# Mutating a helical minibinder against a HAD family hydrolase

The surface covered by the binder was made of two helical stretches of the target and the loops beside them. One stretch offered leucine, phenylalanine and isoleucine side chains, while the other set a second phenylalanine among serines, an asparagine and lysines. The target was a HAD family hydrolase from Bacteroidota, possibly a single domain of a longer protein, and the binder was a 71-residue miniprotein with three helices.

Target sequence: MVISFDLDDLLIPGTKKFDTESQNLFQKITGVEKIRKGTIALFRELRERGHSIYIYTSSYRKQSSINFIFKSHGIPVDFAINRQIHNKELKERKNISSKLPSAFGIDLHIDDSDGVAIEGERFNFRIIIIKEDDCNWIKSILNKI

Starting binder: QPPFSPAMQEALALTLAYIENTRRRAARGDSSEEEEEEARDLQDLVVEAMVALPMDQFRRVQRRATSIARQ

Structure prediction before any mutation:
Amino acid sequence: MVISFDLDDLLIPGTKKFDTESQNLFQKITGVEKIRKGTIALFRELRERGHSIYIYTSSYRKQSSINFIFKSHGIPVDFAINRQIHNKELKERKNISSKLPSAFGIDLHIDDSDGVAIEGERFNFRIIIIKEDDCNWIKSILNKI
Amino acid sequence: QPPFSPAMQEALALTLAYIENTRRRAARGDSSEEEEEEARDLQDLVVEAMVALPMDQFRRVQRRATSIARQ
């Protein structure tokens, strides 16, 4: 499968807080954003099962900045969709939904937002919602694939 | 997937260490606004180059930059 992940408030702390992976000196030097504890293990397991891993964010972070975060942890992603790429691909449809994973060949999207779950029902794309206090979020994902 | 030359890898590591040195100097008031903007621009270019590397070269540059920055 092609599985996509949101960034802010799912994998990167923002207004929602959760434990993060340790950072090495290089990551501290380069100022990379912290990622949710368990992300390294999850991405390795998804890779082991033969899945592709995308990022799909509403932010305008550059693709190279997103790729650098995950590559610095040894878990490079296959593709990063930021708001610019979303807008360019969807054109006139860019505002019908905050995310449209089906337009990018995504089989499953992981997000924290209940609004995106409503969009999943409306536009028929598969989604799993993960909350900041979910201590078993990796298992919740792996049980549903 | 040909590797970047050792000279290119060393150049990336030196540039990363320069960026960190500029950041450290800025934190203590020892840098100009021009130096700080140059470091931000260089970081963008280095990030582009780093993400293009095979993972083994990425890790080598990572380790080398860290070593230089500790000096």

All structures and binding outcomes here were predicted by computer, and none was measured.

At the start, the binder's first helix laid L16 and E20 against target F26 and I29. Its second helix brought V47, M50 and V51 to target F68, with D44 forming a salt bridge to target K62. The third helix placed F58 among target F26, F68, K71 and S72, and reached target L25 with T66 and R70. Each variant was made from the baseline, meaning the best design up to that point, and compared with it. Mutations always refer to the binder.

## R70->K

R70->K left computed binding about the same. The arginine, near the end of the third helix, had rested against target L25, and the lysine did likewise. Both carry a positive charge on a long aliphatic stem, and that stem was probably all the leucine needed. The starting design remained the baseline.

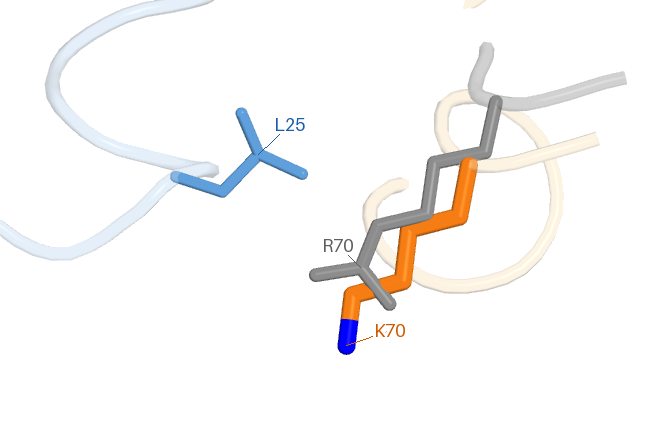
R70->K beside target L25, with the old side chain in gray, the new one in orange and the target's residues in blue. Each close-up shows one of several predicted models, with close polar atoms joined by dashes; the discussion ignores those that don't recur across predictions.

## Q43->H + Q62->E

With Q43->H + Q62->E, predicted affinity rose sharply. Position 43, in the second helix, only grazed target T30 as either residue. In the third helix, Q62 had lain against target F26 and hydrogen-bonded to the backbone of target S72. The glutamate stayed on F26 but bonded to target N24, and binder R59 took up a hydrogen bond to the S72 backbone. Binder E48 lost its bond to target S64.

A carboxylate is a good acceptor for an asparagine amide, and arginine a good donor to a backbone carbonyl, so this rearrangement was a plausible source of the gain. Neither mutation was tested alone, however, and both went into the new baseline.

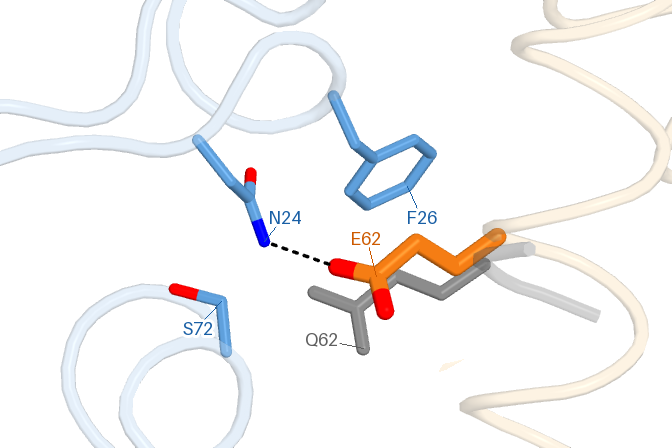
Q62->E with target N24, F26 and S72.

## F58->Y + E62->Y

The variant F58->Y + E62->Y ranked far worse. It could not be placed on the target with confidence, so there were no new contacts to read. Tyrosine at 58 added a hydroxyl to a ring that had been surrounded by target F26, F68, K71 and S72, while tyrosine at 62 replaced the carboxylate bonded to target N24 with a bulky ring. Either could have been disruptive, and neither was kept.

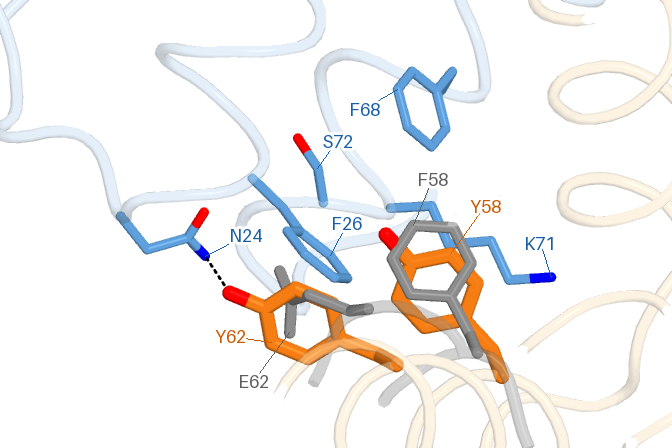
F58->Y + E62->Y with target N24, F26, F68, K71 and S72.

## R23->L + V51->A

Computed binding went down with R23->L + V51->A. In the baseline, R23 of the first helix had leaned on target T30 and hydrogen-bonded to the backbone of I29 and T30. Leucine, with no side-chain donor, merely brushed I29. In the second helix, alanine at 51 kept the backbone bond to target K71 but gave up the valine's contacts with N67 and F68, touching S64 instead.

The neighbors shifted too. Binder H43 gained a bond to the target T30 backbone and E48 settled against S64, but the salt bridge from D44 to target K62 disappeared, as did the contacts of V47 with target S64 and T66 with target L25. The losses apparently outweighed the gains, and the pair was dropped.

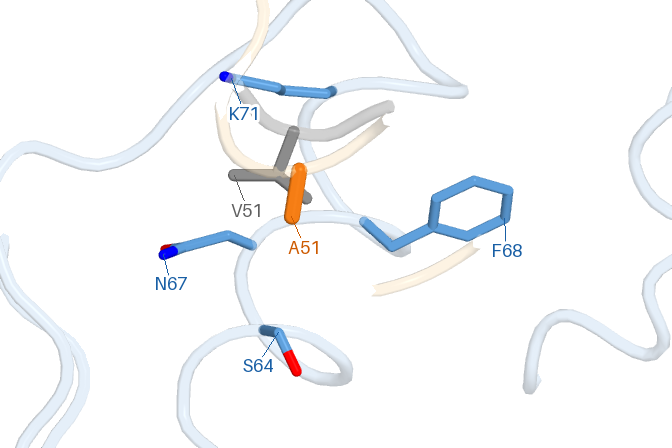
V51->A with target S64, N67, F68 and K71.

## E20->H

E20->H was predicted to boost binding. This first-helix position lay against target I29 both before and after, so the contacts did not explain the gain. A largely neutral imidazole ring may simply be a better neighbor for isoleucine than a carboxylate, which is costly to shield from water. H20 joined the baseline.

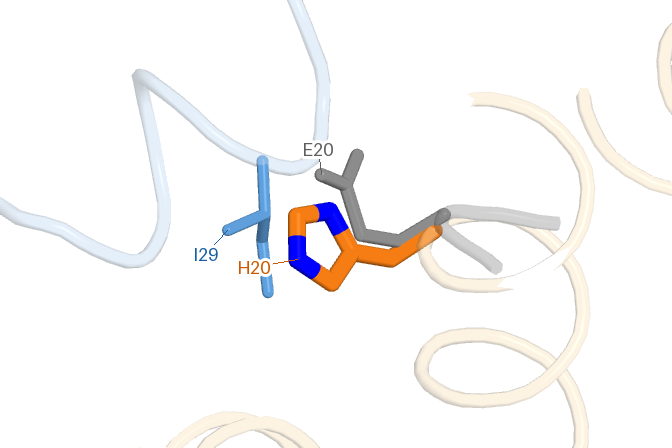
E20->H next to target I29.

## V47->F

Predicted affinity fell steeply with V47->F. The valine, in the middle of the second helix, had fitted against both target S64 and F68, whereas phenylalanine retained only F68. Pairing two aromatic rings can look attractive, but this space seemed to suit a compact side chain, and the ring may have held the helices apart. Valine stayed.

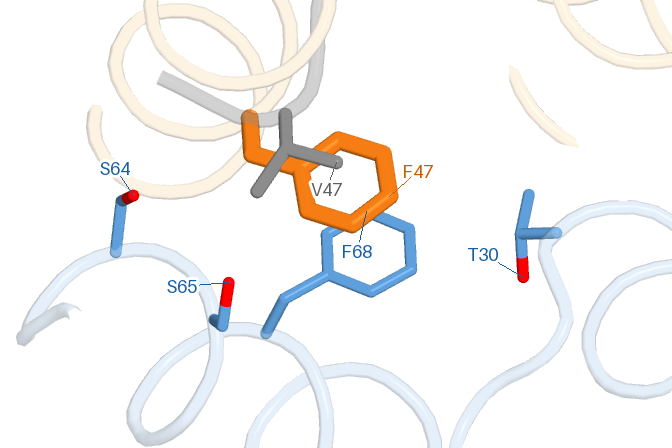
V47->F with target T30, S64, S65 and F68.

## T66->V

T66->V ranked about level with the baseline. The threonine, in the third helix, had touched target L25, and valine touched both L25 and F26. The two residues have nearly the same shape, and exchanging a hydroxyl for a methyl suited these greasy neighbors in principle. The added contact brought no clear predicted benefit, so the baseline kept T66.

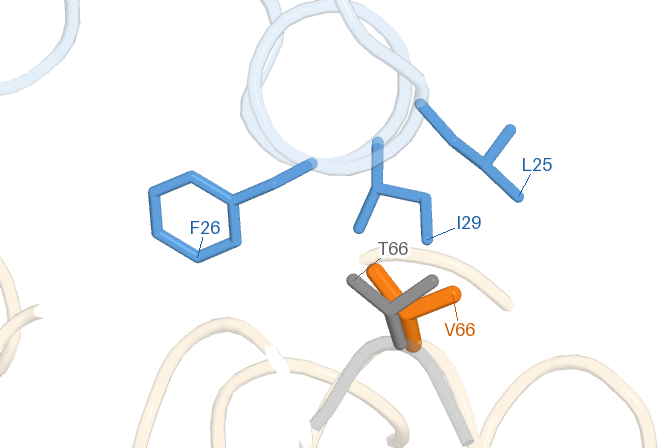
T66->V with target L25, F26 and I29.

## R59->Y

R59->Y was predicted to diminish binding greatly. The arginine had reached from the third helix to hydrogen-bond with the backbone of target S72, while tyrosine made only a glancing contact with target G74. Binder M55 also came away from target P76. New contacts with target S64, a hydrogen bond from binder E48 and packing from V51, evidently did not compensate. This variant alone could not show whether the ring intruded or the arginine was missed, and it was set aside.

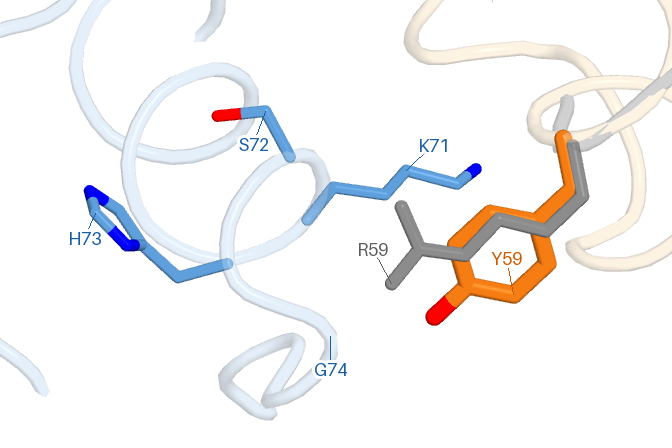
R59->Y with target K71, S72, H73 and G74.

## R59->A

R59->A sent computed binding far down. Alanine made no lasting contact with the target, so the bond to the S72 backbone was gone, and binder M55 again lost target P76. Because so small a residue is unlikely to clash, the result suggested that the arginine itself mattered, perhaps by pinning this end of the third helix near the target's loop. R59 was retained.

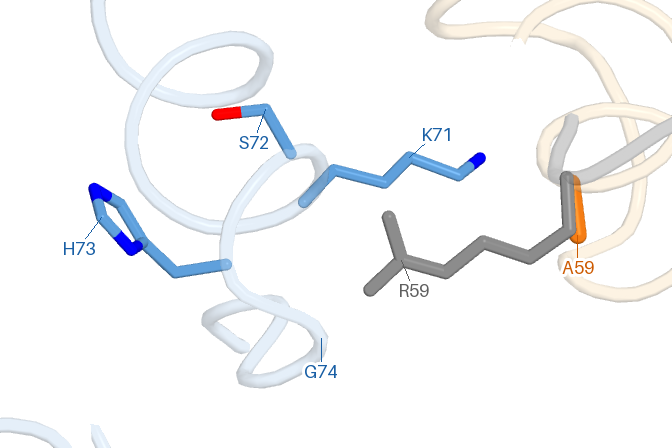
R59->A with target K71, S72, H73 and G74.

## E48->K + R59->E

The two charge reversals E48->K + R59->E ranked worse. Position 48, in the second helix, barely reached target S64 with either charge. Glutamate at 59 had no stable target contact, and a carboxylate cannot donate a hydrogen bond to a backbone carbonyl as arginine can. The fall was milder than with tyrosine or alanine, and binder M55 did not lose target P76 this time, but the part played by the lysine could not be separated out. The baseline was unchanged.

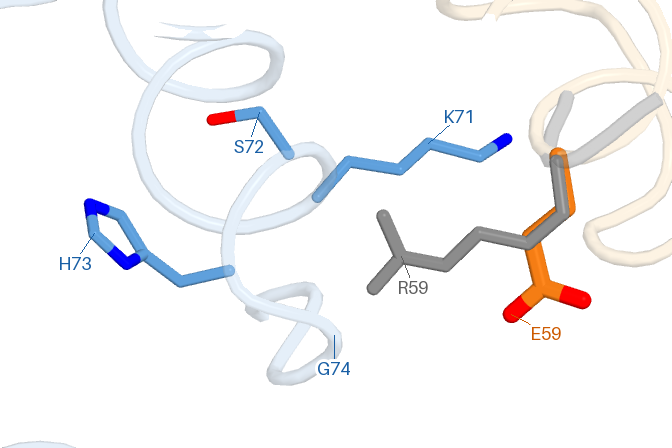
R59->E with target K71, S72, H73 and G74.

## F58->P

With F58->P, predicted affinity dropped heavily, and no reliable bound arrangement emerged. The phenylalanine had bridged the two target helices, meeting F26 on one and F68, K71 and S72 on the other. Proline removed that ring and also the backbone amide hydrogen, so lost packing and a distorted third helix were both possible causes. The mutation was discarded.

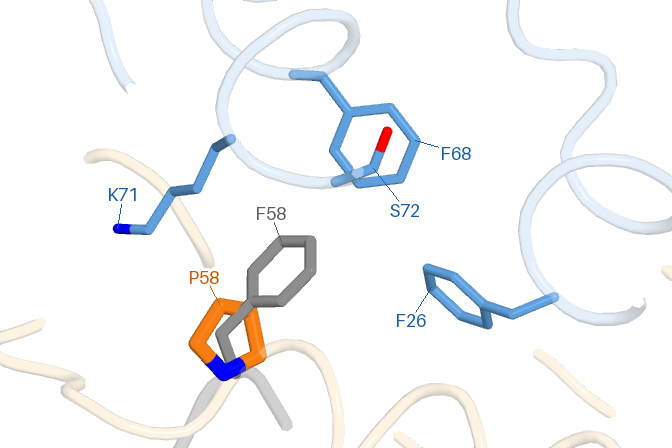
F58->P, with the variant laid onto the earlier design's pose, beside target F26, F68, K71 and S72.

## E62->R

E62->R ranked far below the baseline. Arginine still lay against target F26 but lacked the glutamate's hydrogen bond to N24. Binder R59 lost its bond to the target S72 backbone and L16 lost target F26, with only a new contact between T66 and target I29 in return. Positions 59 and 62 sit about a helical turn apart, so a glutamate might help orient R59 where a second arginine would repel it. E62 stayed in place.

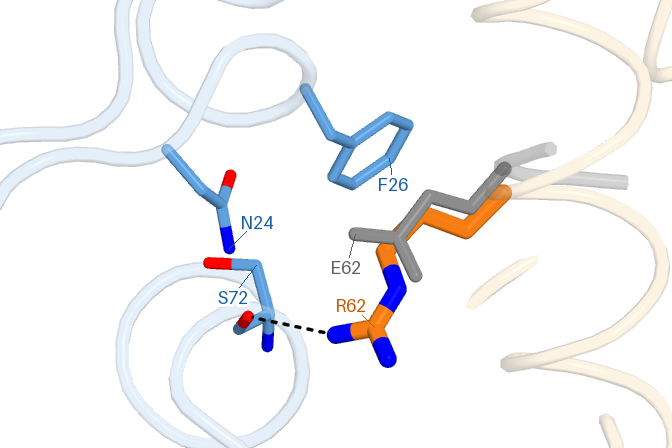
E62->R with target N24, F26 and S72.

## A52->L + R59->Y

Computed binding went down sharply for A52->L + R59->Y. At the end of the second helix, leucine only skimmed target K71, as alanine had. The tyrosine brushed target K71 and G74 without bonding to S72. As with R59->Y alone, binder M55 left target P76 while E48 and V51 engaged target S64. The tyrosine was therefore probably enough to account for the fall, and leucine offered no evident rescue. Neither was carried forward.

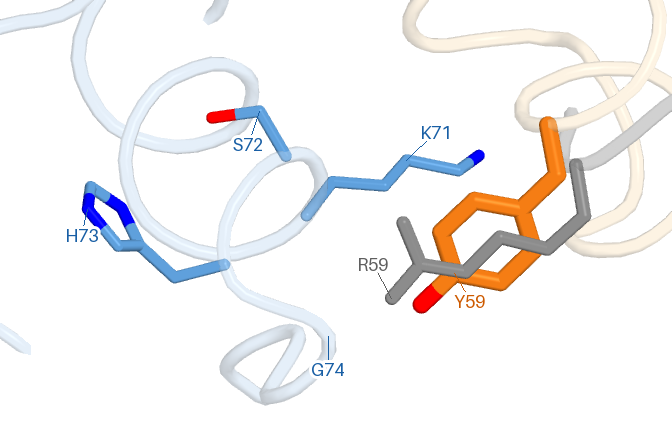
R59->Y with target K71, S72, H73 and G74.

## E36->Q + V46->A

Predicted affinity rose with E36->Q + V46->A. Both positions belong to the second helix, and neither held a persistent target contact before or after. The change at the interface was that binder M50 now reached target F26 as well as F68. Alanine favors a helix more than valine does, and glutamine removed a charge from a very acidic stretch, so either might have let the binder settle differently. The effect appeared indirect and could not be assigned to one mutation. Both entered the baseline.

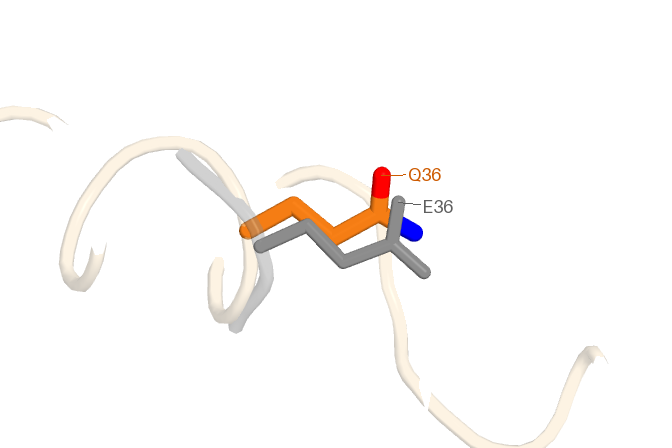
E36->Q, with no target residue close enough to be drawn.

## R59->D + R70->F

R59->D + R70->F was predicted to diminish binding severely. The short, acidic aspartate found no steady partner in place of the target S72 backbone, and binder M55 once more lost target P76. Phenylalanine at 70 lay against target I29, whereas the arginine had been on L25. Earlier results made position 59 the likelier cause, though the phenylalanine was never tested separately. Both arginines were kept.

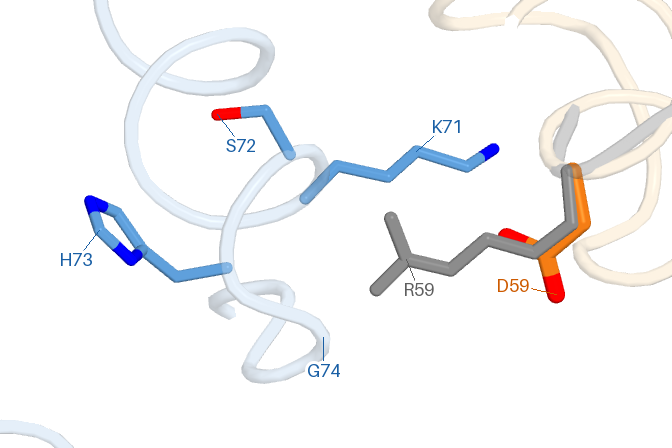
R59->D with target K71, S72, H73 and G74.

## V51->T + F58->W

The variant V51->T + F58->W ranked much worse. Locally, little seemed amiss: threonine kept the valine's contacts with target N67, F68 and K71 and added S64, while tryptophan met the same target residues as phenylalanine had. Nearby, however, binder M55 lost target P76 and R59 lost its bond to the S72 backbone. The larger indole may have lifted the third helix, and threonine may have been too polar beside target F68. With their effects unresolved, both were dropped.

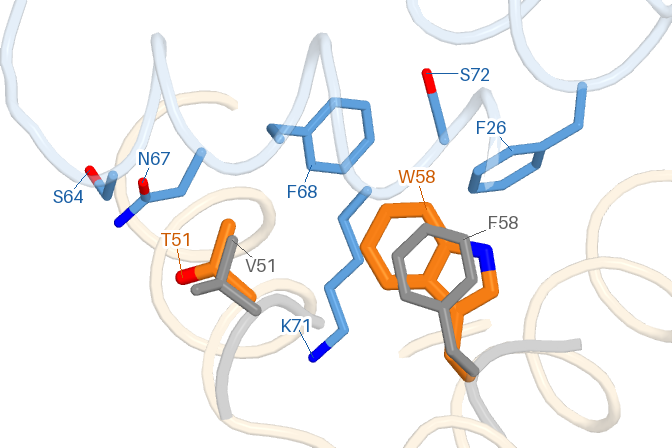
V51->T + F58->W with target F26, S64, N67, F68, K71 and S72.

## A17->I

Computed binding went up with A17->I. The alanine, in the first helix, had made no sustained contact with the target, and isoleucine just reached target I29. Binder V51 also gained a contact with target S64. Extra hydrophobic surface near I29 was a reasonable explanation, although so light a touch left room for an indirect effect on the binder's shape. I17 became part of the baseline.

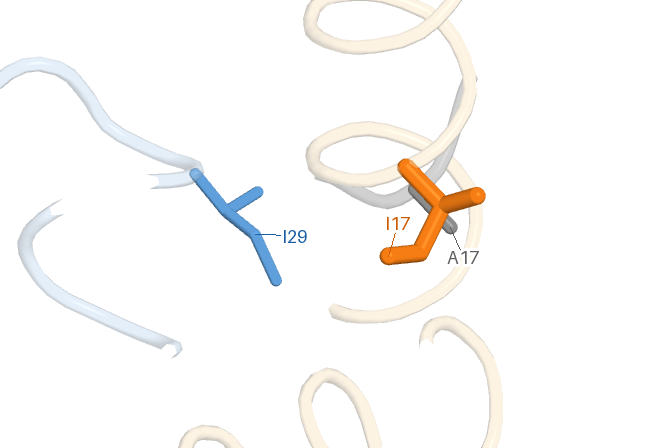
A17->I near target I29.

## A52->R

A52->R made no appreciable difference to predicted affinity. Like alanine, arginine made only marginal contact with target K71. Its length and charge were probably accommodated by pointing into solvent, and the baseline kept A52.

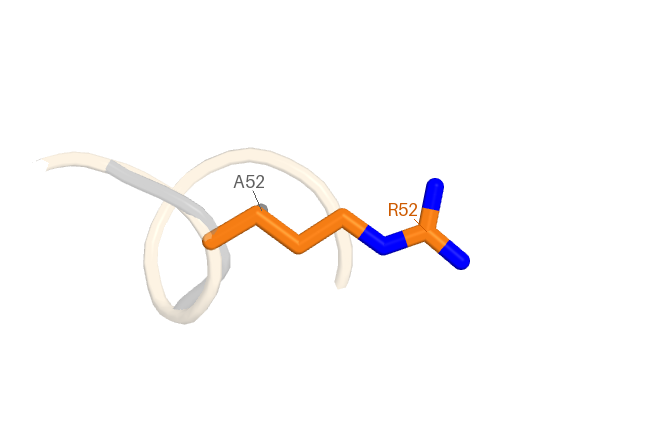
A52->R, with no target residue near enough to be shown.

## The final design

The best design overall carried A17->I + E20->H + E36->Q + Q43->H + V46->A + Q62->E. It ranked far better than the starting binder, and its interface was predicted with confidence.

Final binder: QPPFSPAMQEALALTLIYIHNTRRRAARGDSSEEEQEEARDLHDLAVEAMVALPMDQFRRVERRATSIARQ

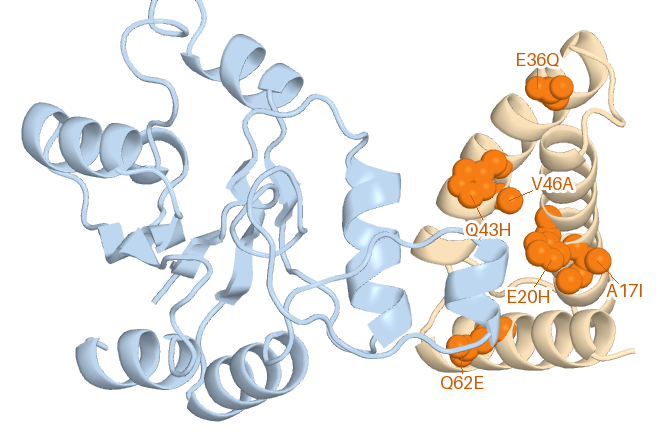
The whole final complex, with the target in pale blue, the binder in pale orange and the side chains that differ from the start as orange spheres.

## What this target wants from a binder

The predictions favored a closely fitted hydrophobic center over target F26 and F68, with binder F58 and M50 spanning both rings and L16 and A65 adding cover on F26. Compact valines at binder positions 47 and 51 suited the surface around target S64 and F68. More bulk was no sure route to better computed binding: phenylalanine at 47 ranked far worse, as did every variant that replaced F58, although tyrosine and tryptophan there were tested only alongside other mutations.

Around that center, the predictions favored arginine at binder position 59 for the target S72 backbone and glutamate at 62 for target N24. Replacing R59 and putting a positive charge at 62 were the clearest things to avoid. The final model also held target K71 through the backbone of binder V51 and L53, target P76 through M55, and target K62 through a salt bridge with D44.

Near target I29, histidine at binder position 20 was predicted to do better than glutamate, and isoleucine at 17 better than alanine. Positions 52, 66 and 70 tolerated arginine, valine and lysine respectively, without a predicted gain. Overall, the predictions favored preserving the central fit and its neighboring hydrogen bonds while making modest changes at the rim and away from the contact surface.